Q: What is the target, and where is its binding site?

A: It is a peptidase from Betaproteobacteria, possibly just one domain. The site spans helices, strands and loops, mixing acidic and hydrophobic surfaces. All structures and outcomes here come from computational prediction, not measurement.

Q: The target sequence is: MTKDEVIAATRDWLEKAVIGLNLCPFAKAVYVKEQVRYVVSEATHLDGYLEDIDREIEFLAAADPQQTDTTLIMHASLLEDFLDFNDVLDLVDDAVTEHGHEGVLQVAAFHPLWQFADTEPDDIGNFTNRAPFPTIHLLREASVTRAVDAFPEAESIYERNIDTLEKLGLDGWRALGLPVGLRTPSSSKS

The starting minibinder, of 63 residues, is: MTEKERQEKRAVRRARKKLGFPPDMSDEEILEILKEHGPEVIYLLVYYFSVWDLIYLLLLLRR

Folding the sequences together gives this model.
């Protein structure tokens, strides 16, 4: 897939799932103001991927928040295994610390095969975090604080998202017409 | 080490780094605090999280 196709699929997911199902009540404003930076890593190996992330950490730290509030870093082919991706996130946290931005920048993530502990892969609650590609979400602690302060029921978001997806069901999710991500139509062998 | 024990160690390590705890607080004390808020807190720390999960964790542990 081209970079433009990866970005388009990610934006489609943001519009239809994140914003459309109100999974993150704060996302709409940032999205419509065009304050999301979309980056597609073309690295073929983990070291190159981490170098791309290092550059994006420094870019966001230096950027004007009104121009770039947050960064999404996608990859079309690496880290297709969710547990491998989960392990890499510890390295991304370490990178933020090594750059001197701990307490200023924060790391979150999405993955097409996202699975919470002690669930089955197809449990609908896992879909709250399923973007079409492995995605590193670099965000500002200040933006998190503003969101918390501006939304008095923010603490209920996790439970409301689960309820929303349970009411939507798998058929409703499929009806959104989103890219399936890395999940195959047939059973994977591994 | 059991899978549950490995998950709990990861959760404590991530909690220290992302949520802030006194540096002299033991791993056992942190784990007990996390468990007091429900099993979902551990699940969110073991398999990482999105921005809305992070907001949930920060608000939950502000108390």
């Amino acid at each position: 897939m081209t970079k433009d196709e990866v970005i388009a699929a990610t934006r489609d997911w943001l519009e239809k799932a994140v914003i459309g199902l109100n999974l993150c009540p704060f996302a709409k404003a940032v999205y419509v103001k065009e304050q999301v930076r979309y980056v597609v890593s073309e690295a073929t190996h983990l070291d190159g991927y981490l170098e791309d992330i290092d550059r994006e950490i420094e870019f966001l730290a230096a950027a004007d928040p009104q121009q770039t509030d947050t960064t999404l870093i996608m990859h079309a082919s690496l880290l297709e295994d969710f547990l491998d991706f989960n392990d890499v996130l510890d390295l991304v946290d370490d990178a933020v610390t090594e750059h001197g931005h701990e307490g200023v920048l924060q790391v979150a993530a999405f993955h097409p095969l996202w699975q919470f502990a002690d669930t089955e892969p197809d449990d609908i609650g896992n879909f709250t975090n399923r973007a079409p590609f492995p995605t590193i979400h670099l965000l500002r602690e200040a933006s998190v604080t503003r969101a918390v302060d501006a939304f008095p029921e923010a603490e209920s978001i996790y439970e409301r998202n689960i309820d929303t997806l349970e009411k939507l069901g798998l058929d409703g999710w499929r009806a959104l017409g989103l890219p399936v991500g890395l999940r195959t139509p047939s059973s994977s062998k591994s | 080490m059991t899978e549950k024990e490995r998950q709990e160690k990861r959760a404590v390590r991530r909690a220290r780094k992302k949520l802030g705890f006194p540096p002299d607080m033991s791993d056992e004390e942190i784990l007990e605090i996390l468990k007091e808020h429900g099993p979902e807190v551990i699940y969110l720390l073991v398999y990482y999280f999105s921005v809305w999960d992070l907001i949930y964790l920060l608000l939950l542990l502000r108390r």

What does the binder change Lys18Tyr+Asp53Ser do?

A: The modelled interaction gets weaker. Charges disappear from binder helices 1 and 4, but neither the start nor this candidate is placed reliably on the target, so contacts offer no explanation.

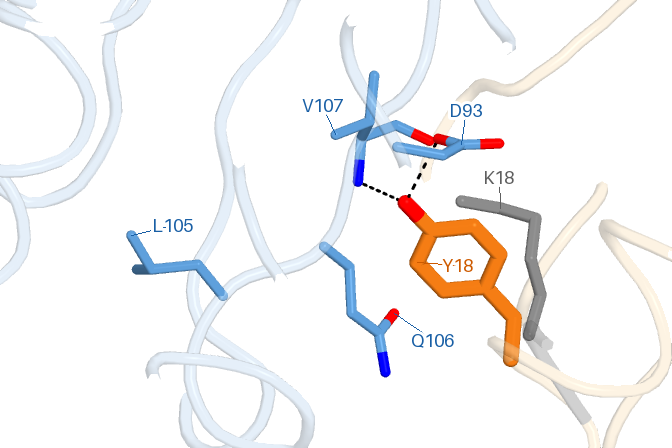
Lys18Tyr near target Asp93 and Gln106, with the old side chain gray, the new one orange and target residues blue. These views use one predicted model apiece and draw its polar contacts as dashes; a bond that most other predictions lack is treated as absent in the text.

Q: What about Glu40His+Leu54Trp?

A: The modelled interface deteriorates relative to the start. Helix 3 loses an acid and helix 4 gains bulk, with the binder's placement still uncertain.

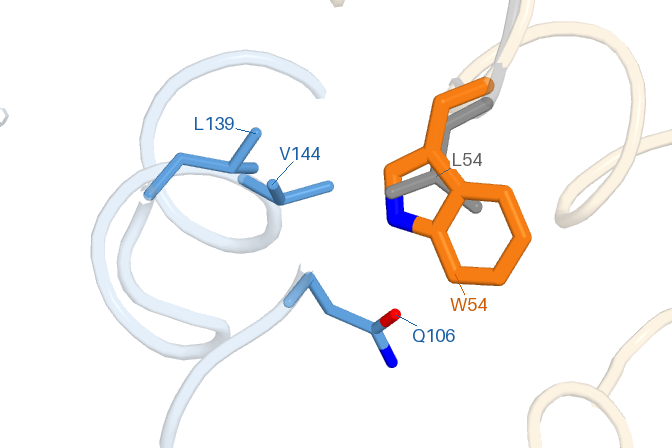
Leu54Trp near target Gln106, Leu139 and Val144.

Q: And Tyr48Gly+Phe49Asp?

A: This weakens the modelled interaction. The loop between helices 3 and 4 loses its aromatic rings, but there is no dependable structure to interpret.

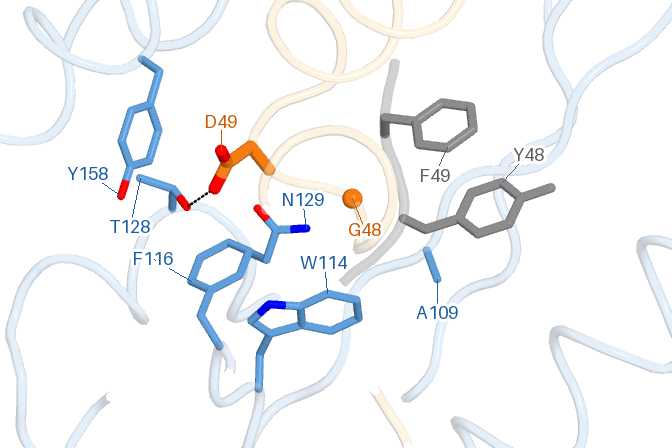
Tyr48Gly+Phe49Asp near target Ala109, Trp114 and Phe116, with the old binder overlaid on the new pose.

Q: How does Lys17Arg+Lys18Phe fare?

A: The modelled interface deteriorates, leaving the start as the running best. Helix 1 keeps one positive charge and trades its neighbor for a ring; their contacts remain unresolved.

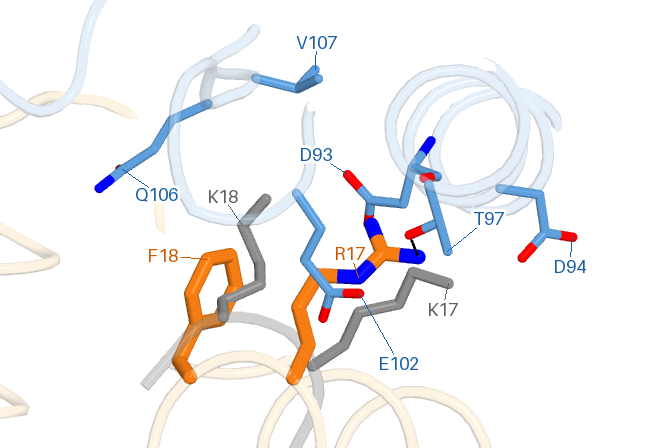
Lys17Arg+Lys18Phe near target Asp93, Asp94 and Gln106.

Q: What happens with Tyr43Arg+Trp52Ile?

A: The modelled interaction gets far stronger, making this the running best. The binder now has a well-defined position. Arg43 in helix 3 rests against target Ala117 and forms a salt bridge with target Asp118, while Ile52 in helix 4 meets target Cys24, Phe26, Ile157 and Tyr158. Charge pairing and hydrophobic burial could both help, and their effects cannot be separated here.

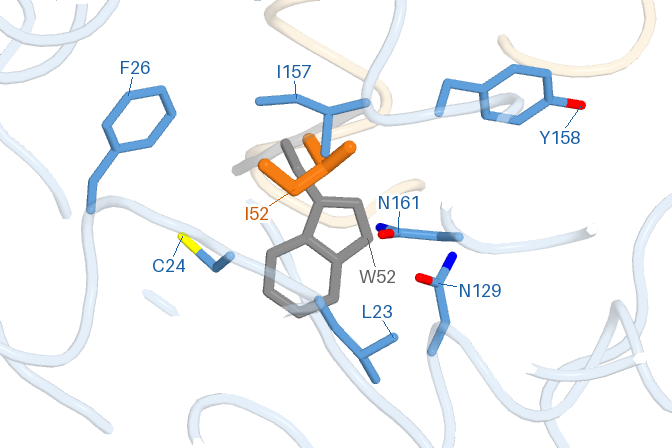
Trp52Ile near target Cys24, Phe26, Ile157 and Tyr158.

Q: On that background, what does Lys18Thr+Glu40Leu do?

A: The modelled interface deteriorates sharply, and the placement becomes uncertain again. In the running best, Lys18 pairs with target Asp93 and hydrogen-bonds to target Gln106 and Val107, whereas Glu40 only grazes target Tyr158. Short, neutral threonine probably cannot replace the lysine, though both changes may matter.

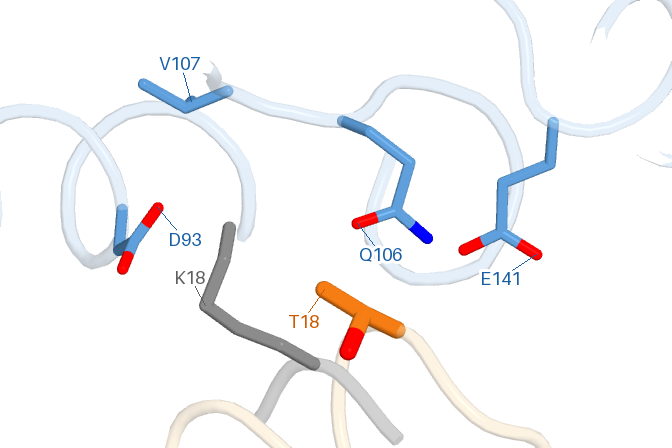
Lys18Thr near target Asp93, Gln106 and Val107.

Q: And Lys17Asn+Glu40Trp?

A: The modelled interaction gets much weaker, with no reliable placement. Lys17 supplies a salt bridge to target Asp94 and a hydrogen bond to target Thr97. Asparagine lacks its charge and reach, and tryptophan may also fit poorly at position 40.

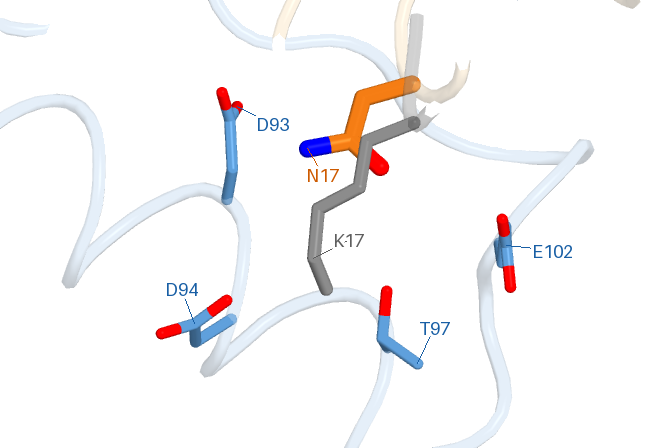
Lys17Asn near target Asp94 and Thr97.

Q: What comes of Lys18Leu+Tyr48Gly?

A: A weaker modelled interaction. Leu18 loses the lysine's polar bonds and merely brushes target Gln106. Gly48 keeps a backbone hydrogen bond to target Asn86 but gives up tyrosine's packing against the target's Leu89, Asp93 and Val107 to Ala109, along with its other hydrogen bonds. Either loss could be responsible.

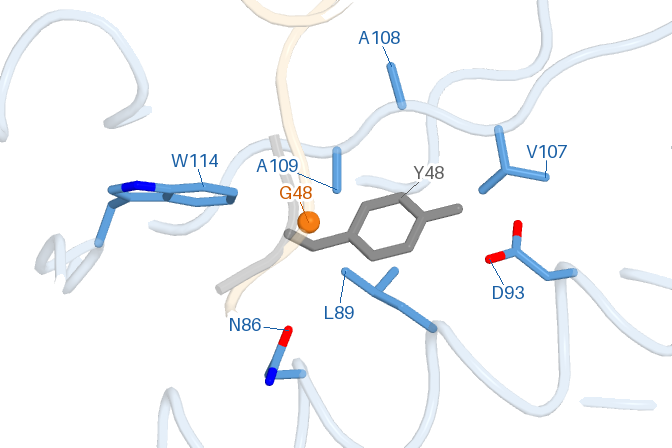
Tyr48Gly near target Leu89, Asp93 and Val107.

Q: How about Arg10Tyr+Arg63Lys?

A: The modelled interface deteriorates. Arg10 in helix 1 forms salt bridges with target Asp87 and Asp90, while tyrosine offers just a hydrogen bond to the latter. Binder Arg14 also loses its bonds to target Asn86. Neither terminal residue at 63 makes lasting contact, so the lost charge at 10 is the likelier cause.

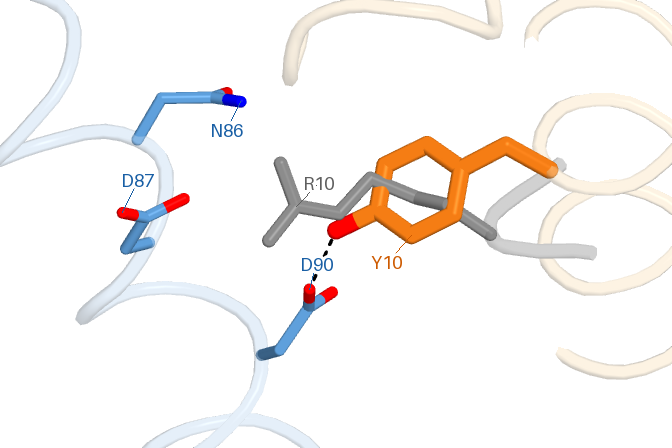
Arg10Tyr near target Asp87 and Asp90.

Q: What does Arg13Lys+Phe49Asn do?

A: It weakens the modelled interaction. Binder residue 13 switches its salt bridge from target Asp90 to Asp94, and Lys18 stops packing against target Asp93. Asn49 preserves the backbone hydrogen bond with target Ala109, so the contacts give no clear verdict on the cause.

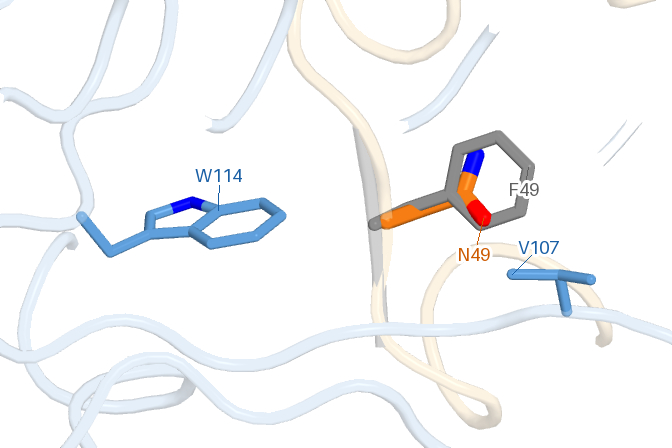
Phe49Asn near target Val107 and Trp114.

Q: And Lys17Arg+Ile52Trp?

A: The modelled interface deteriorates. Arg17 still pairs with target Asp94 but loses the hydrogen bond to target Thr97. Trp52 trades the target's Phe26, Ile157 and Tyr158 for its Val18, Leu23 and Phe110, adding a hydrogen bond to target Asn129. With gains and losses mixed, neither change can be singled out.

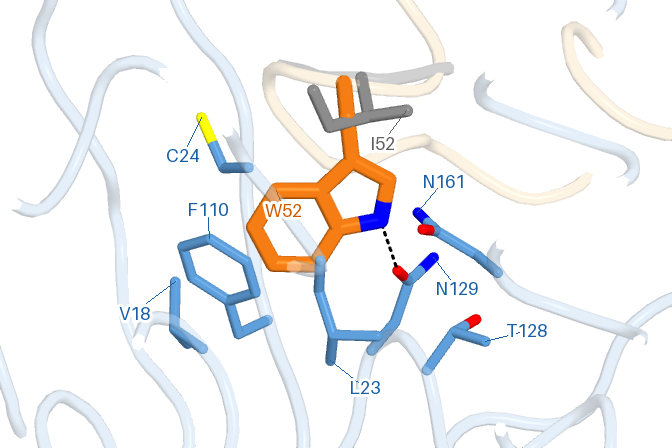
Ile52Trp near target Val18, Leu23, Phe110 and Asn129.

Q: What about Ile52Trp+Leu59Ala?

A: The modelled interface improves greatly, and both changes enter the running best. Trp52 makes the same contacts as in the previous candidate while also reaching target Ile157. Farther along helix 4, Ala59 leaves target Val148 but stays against target Ala154 and Glu155, and binder Ile55 gains target Ala147. The smaller alanine may let the helix settle around the large ring, so tryptophan's value seems to depend on its company.

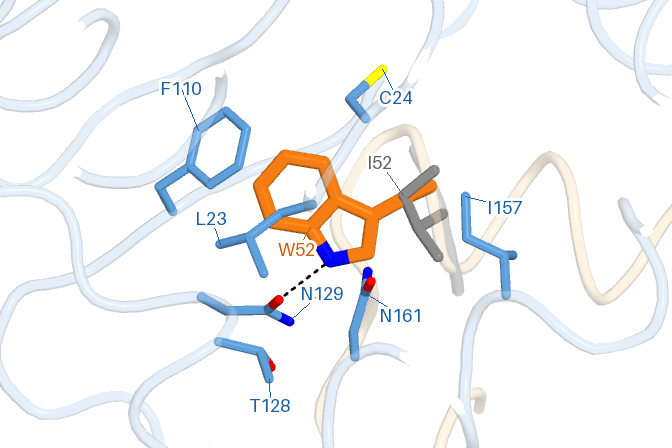
Ile52Trp near target Leu23, Phe110, Asn129 and Ile157.

Q: How does Arg13Pro+Phe49Ile fare?

A: The modelled interaction is about unchanged, and the running best stays. Pro13 drops the salt bridge to target Asp90, while Ile49 keeps the backbone bond to target Ala109. A new hydrogen bond from binder Gln7 to target Asp118 may offset some losses along helix 1.

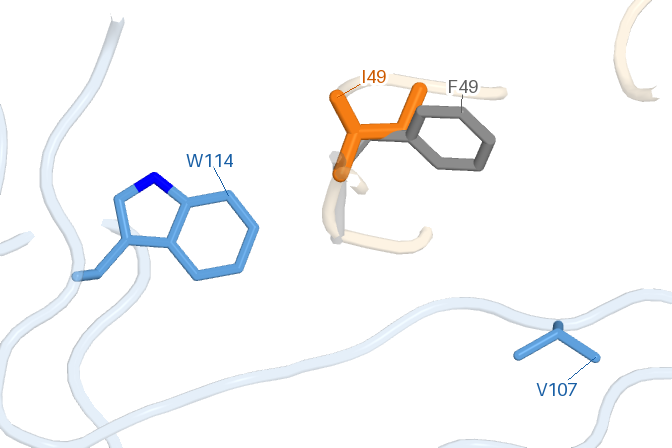
Phe49Ile near target Val107 and Trp114.

Q: And Phe49Met+Leu54Ser?

A: The modelled interaction gets far weaker. Met49 retains the backbone bond, but Ser54 replaces leucine's packing against target Gln106 and Val144 with a hydrogen bond to that glutamine, which loses a bond to binder Lys18. Reduced nonpolar cover at 54 is a plausible cause, although it is not isolated.

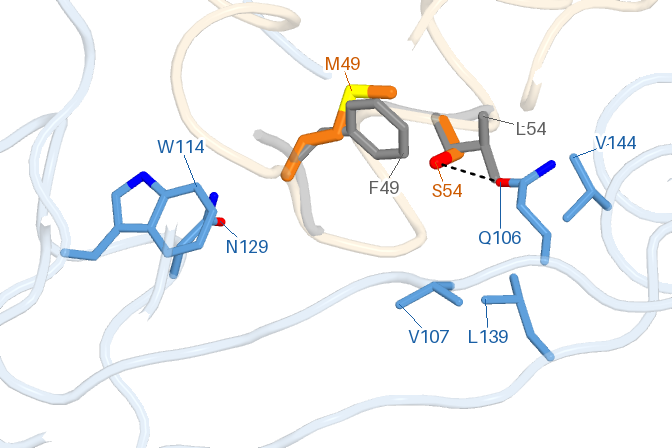
Phe49Met+Leu54Ser near target Gln106, Trp114 and Val144.

Q: What happens with Arg62Met+Arg63His?

A: The modelled interface deteriorates. At the end of helix 4, Arg62 lies against target Val148 and pairs with target Asp149, while Arg63 skims target Glu155. Neither replacement holds a contact, suggesting that the salt bridge helps secure this end.

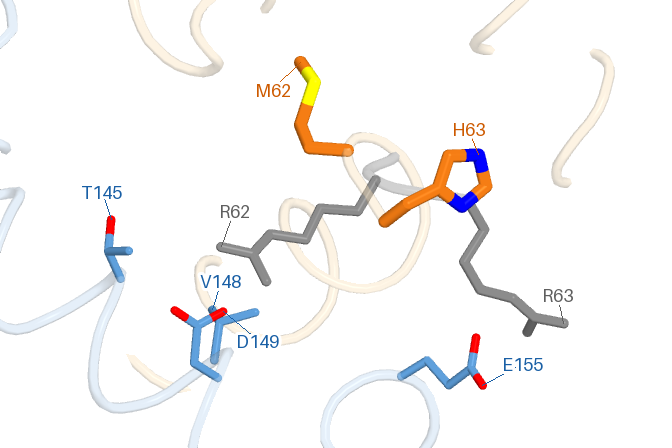
Arg62Met+Arg63His near target Val148, Asp149 and Glu155.

Q: What does Tyr47Ser+Leu61Met do?

A: It strengthens the modelled interaction and becomes the running best. Ser47, closing helix 3, keeps the backbone bond to target Asn86 and contact with target Phe116, but sheds the target's Phe82, Leu83 and Ala117. Residue 61 has no persistent contact before or after. The ring may have been crowded, but the contacts do not explain the gain.

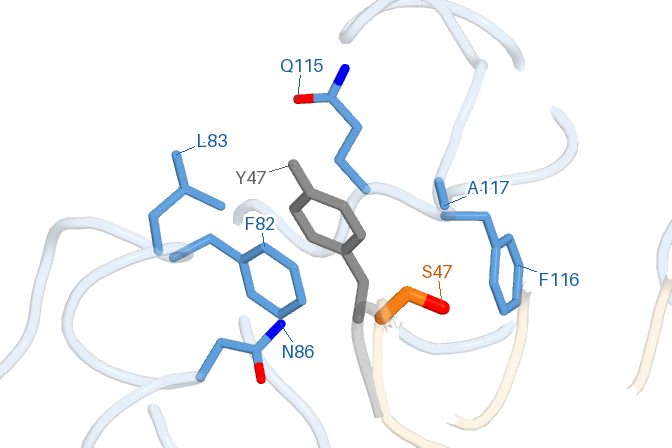
Tyr47Ser near target Phe82, Asn86 and Phe116.

Q: How about Trp52Leu+Ile55Phe?

A: The modelled interaction gets weaker. Leu52 still touches target Leu23 and Cys24, but loses the target's Val18, Phe110 and Ile157 and the bond to its Asn129. Phe55 adds target Val144 to isoleucine's contacts. Leucine may underfill the pocket, or phenylalanine may shift the helix.

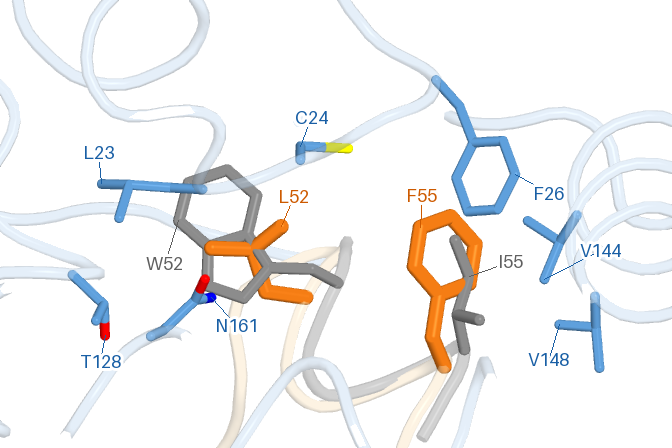
Trp52Leu+Ile55Phe near target Leu23, Cys24, Phe26 and Val144.

Q: And Arg14Lys+Arg43Gln?

A: The modelled interface deteriorates. Lys14 keeps the salt bridge to target Asp90 but loses the hydrogen bonds to target Asn86, probably because it lacks arginine's branched tip. Gln43 keeps contact with target Ala117 and gains a hydrogen bond to target Asp118, with which Arg43 no longer pairs in the running best. That points tentatively to position 14.

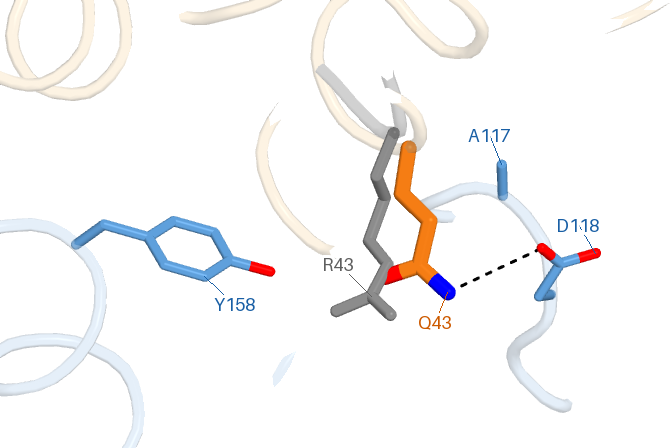
Arg43Gln near target Ala117 and Asp118.

Q: Which candidate is best overall?

A: The one carrying Tyr43Arg+Tyr47Ser+Leu59Ala+Leu61Met, with position 52 back at tryptophan. Its modelled interaction is far stronger than the start's, and its interface is confidently predicted. Its sequence is: MTEKERQEKRAVRRARKKLGFPPDMSDEEILEILKEHGPEVIRLLVSYFSVWDLIYLLALMRR

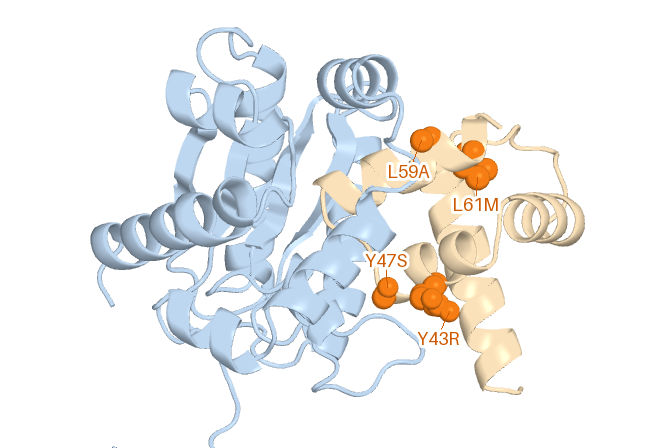
The final complex, with the target pale blue, the binder pale orange and side chains differing from the start as orange spheres.

Q: What does this target want from a binder?

A: The predictions favor long, positive side chains on helix 1, with Arg10, Arg14, Lys17 and Lys18 facing the target's Asp87, Asp90, Asp93 and Asp94. Arg62 adds a charge pair with target Asp149. In the binder's loop, they favor Tyr48 for packing and hydrogen bonding, while position 49 bonds through its backbone.

On helix 4, they favor a large aromatic at 52 and aliphatic residues at 54 and 55 against the target's hydrophobic surfaces. Arg43 and small residues at 47 and 59 accompany the gains, though paired changes leave individual credit uncertain. The predictions argue against removing the key positive charges, stripping the ring from 48, making 54 small and polar, or assuming that lysine and arginine are interchangeable.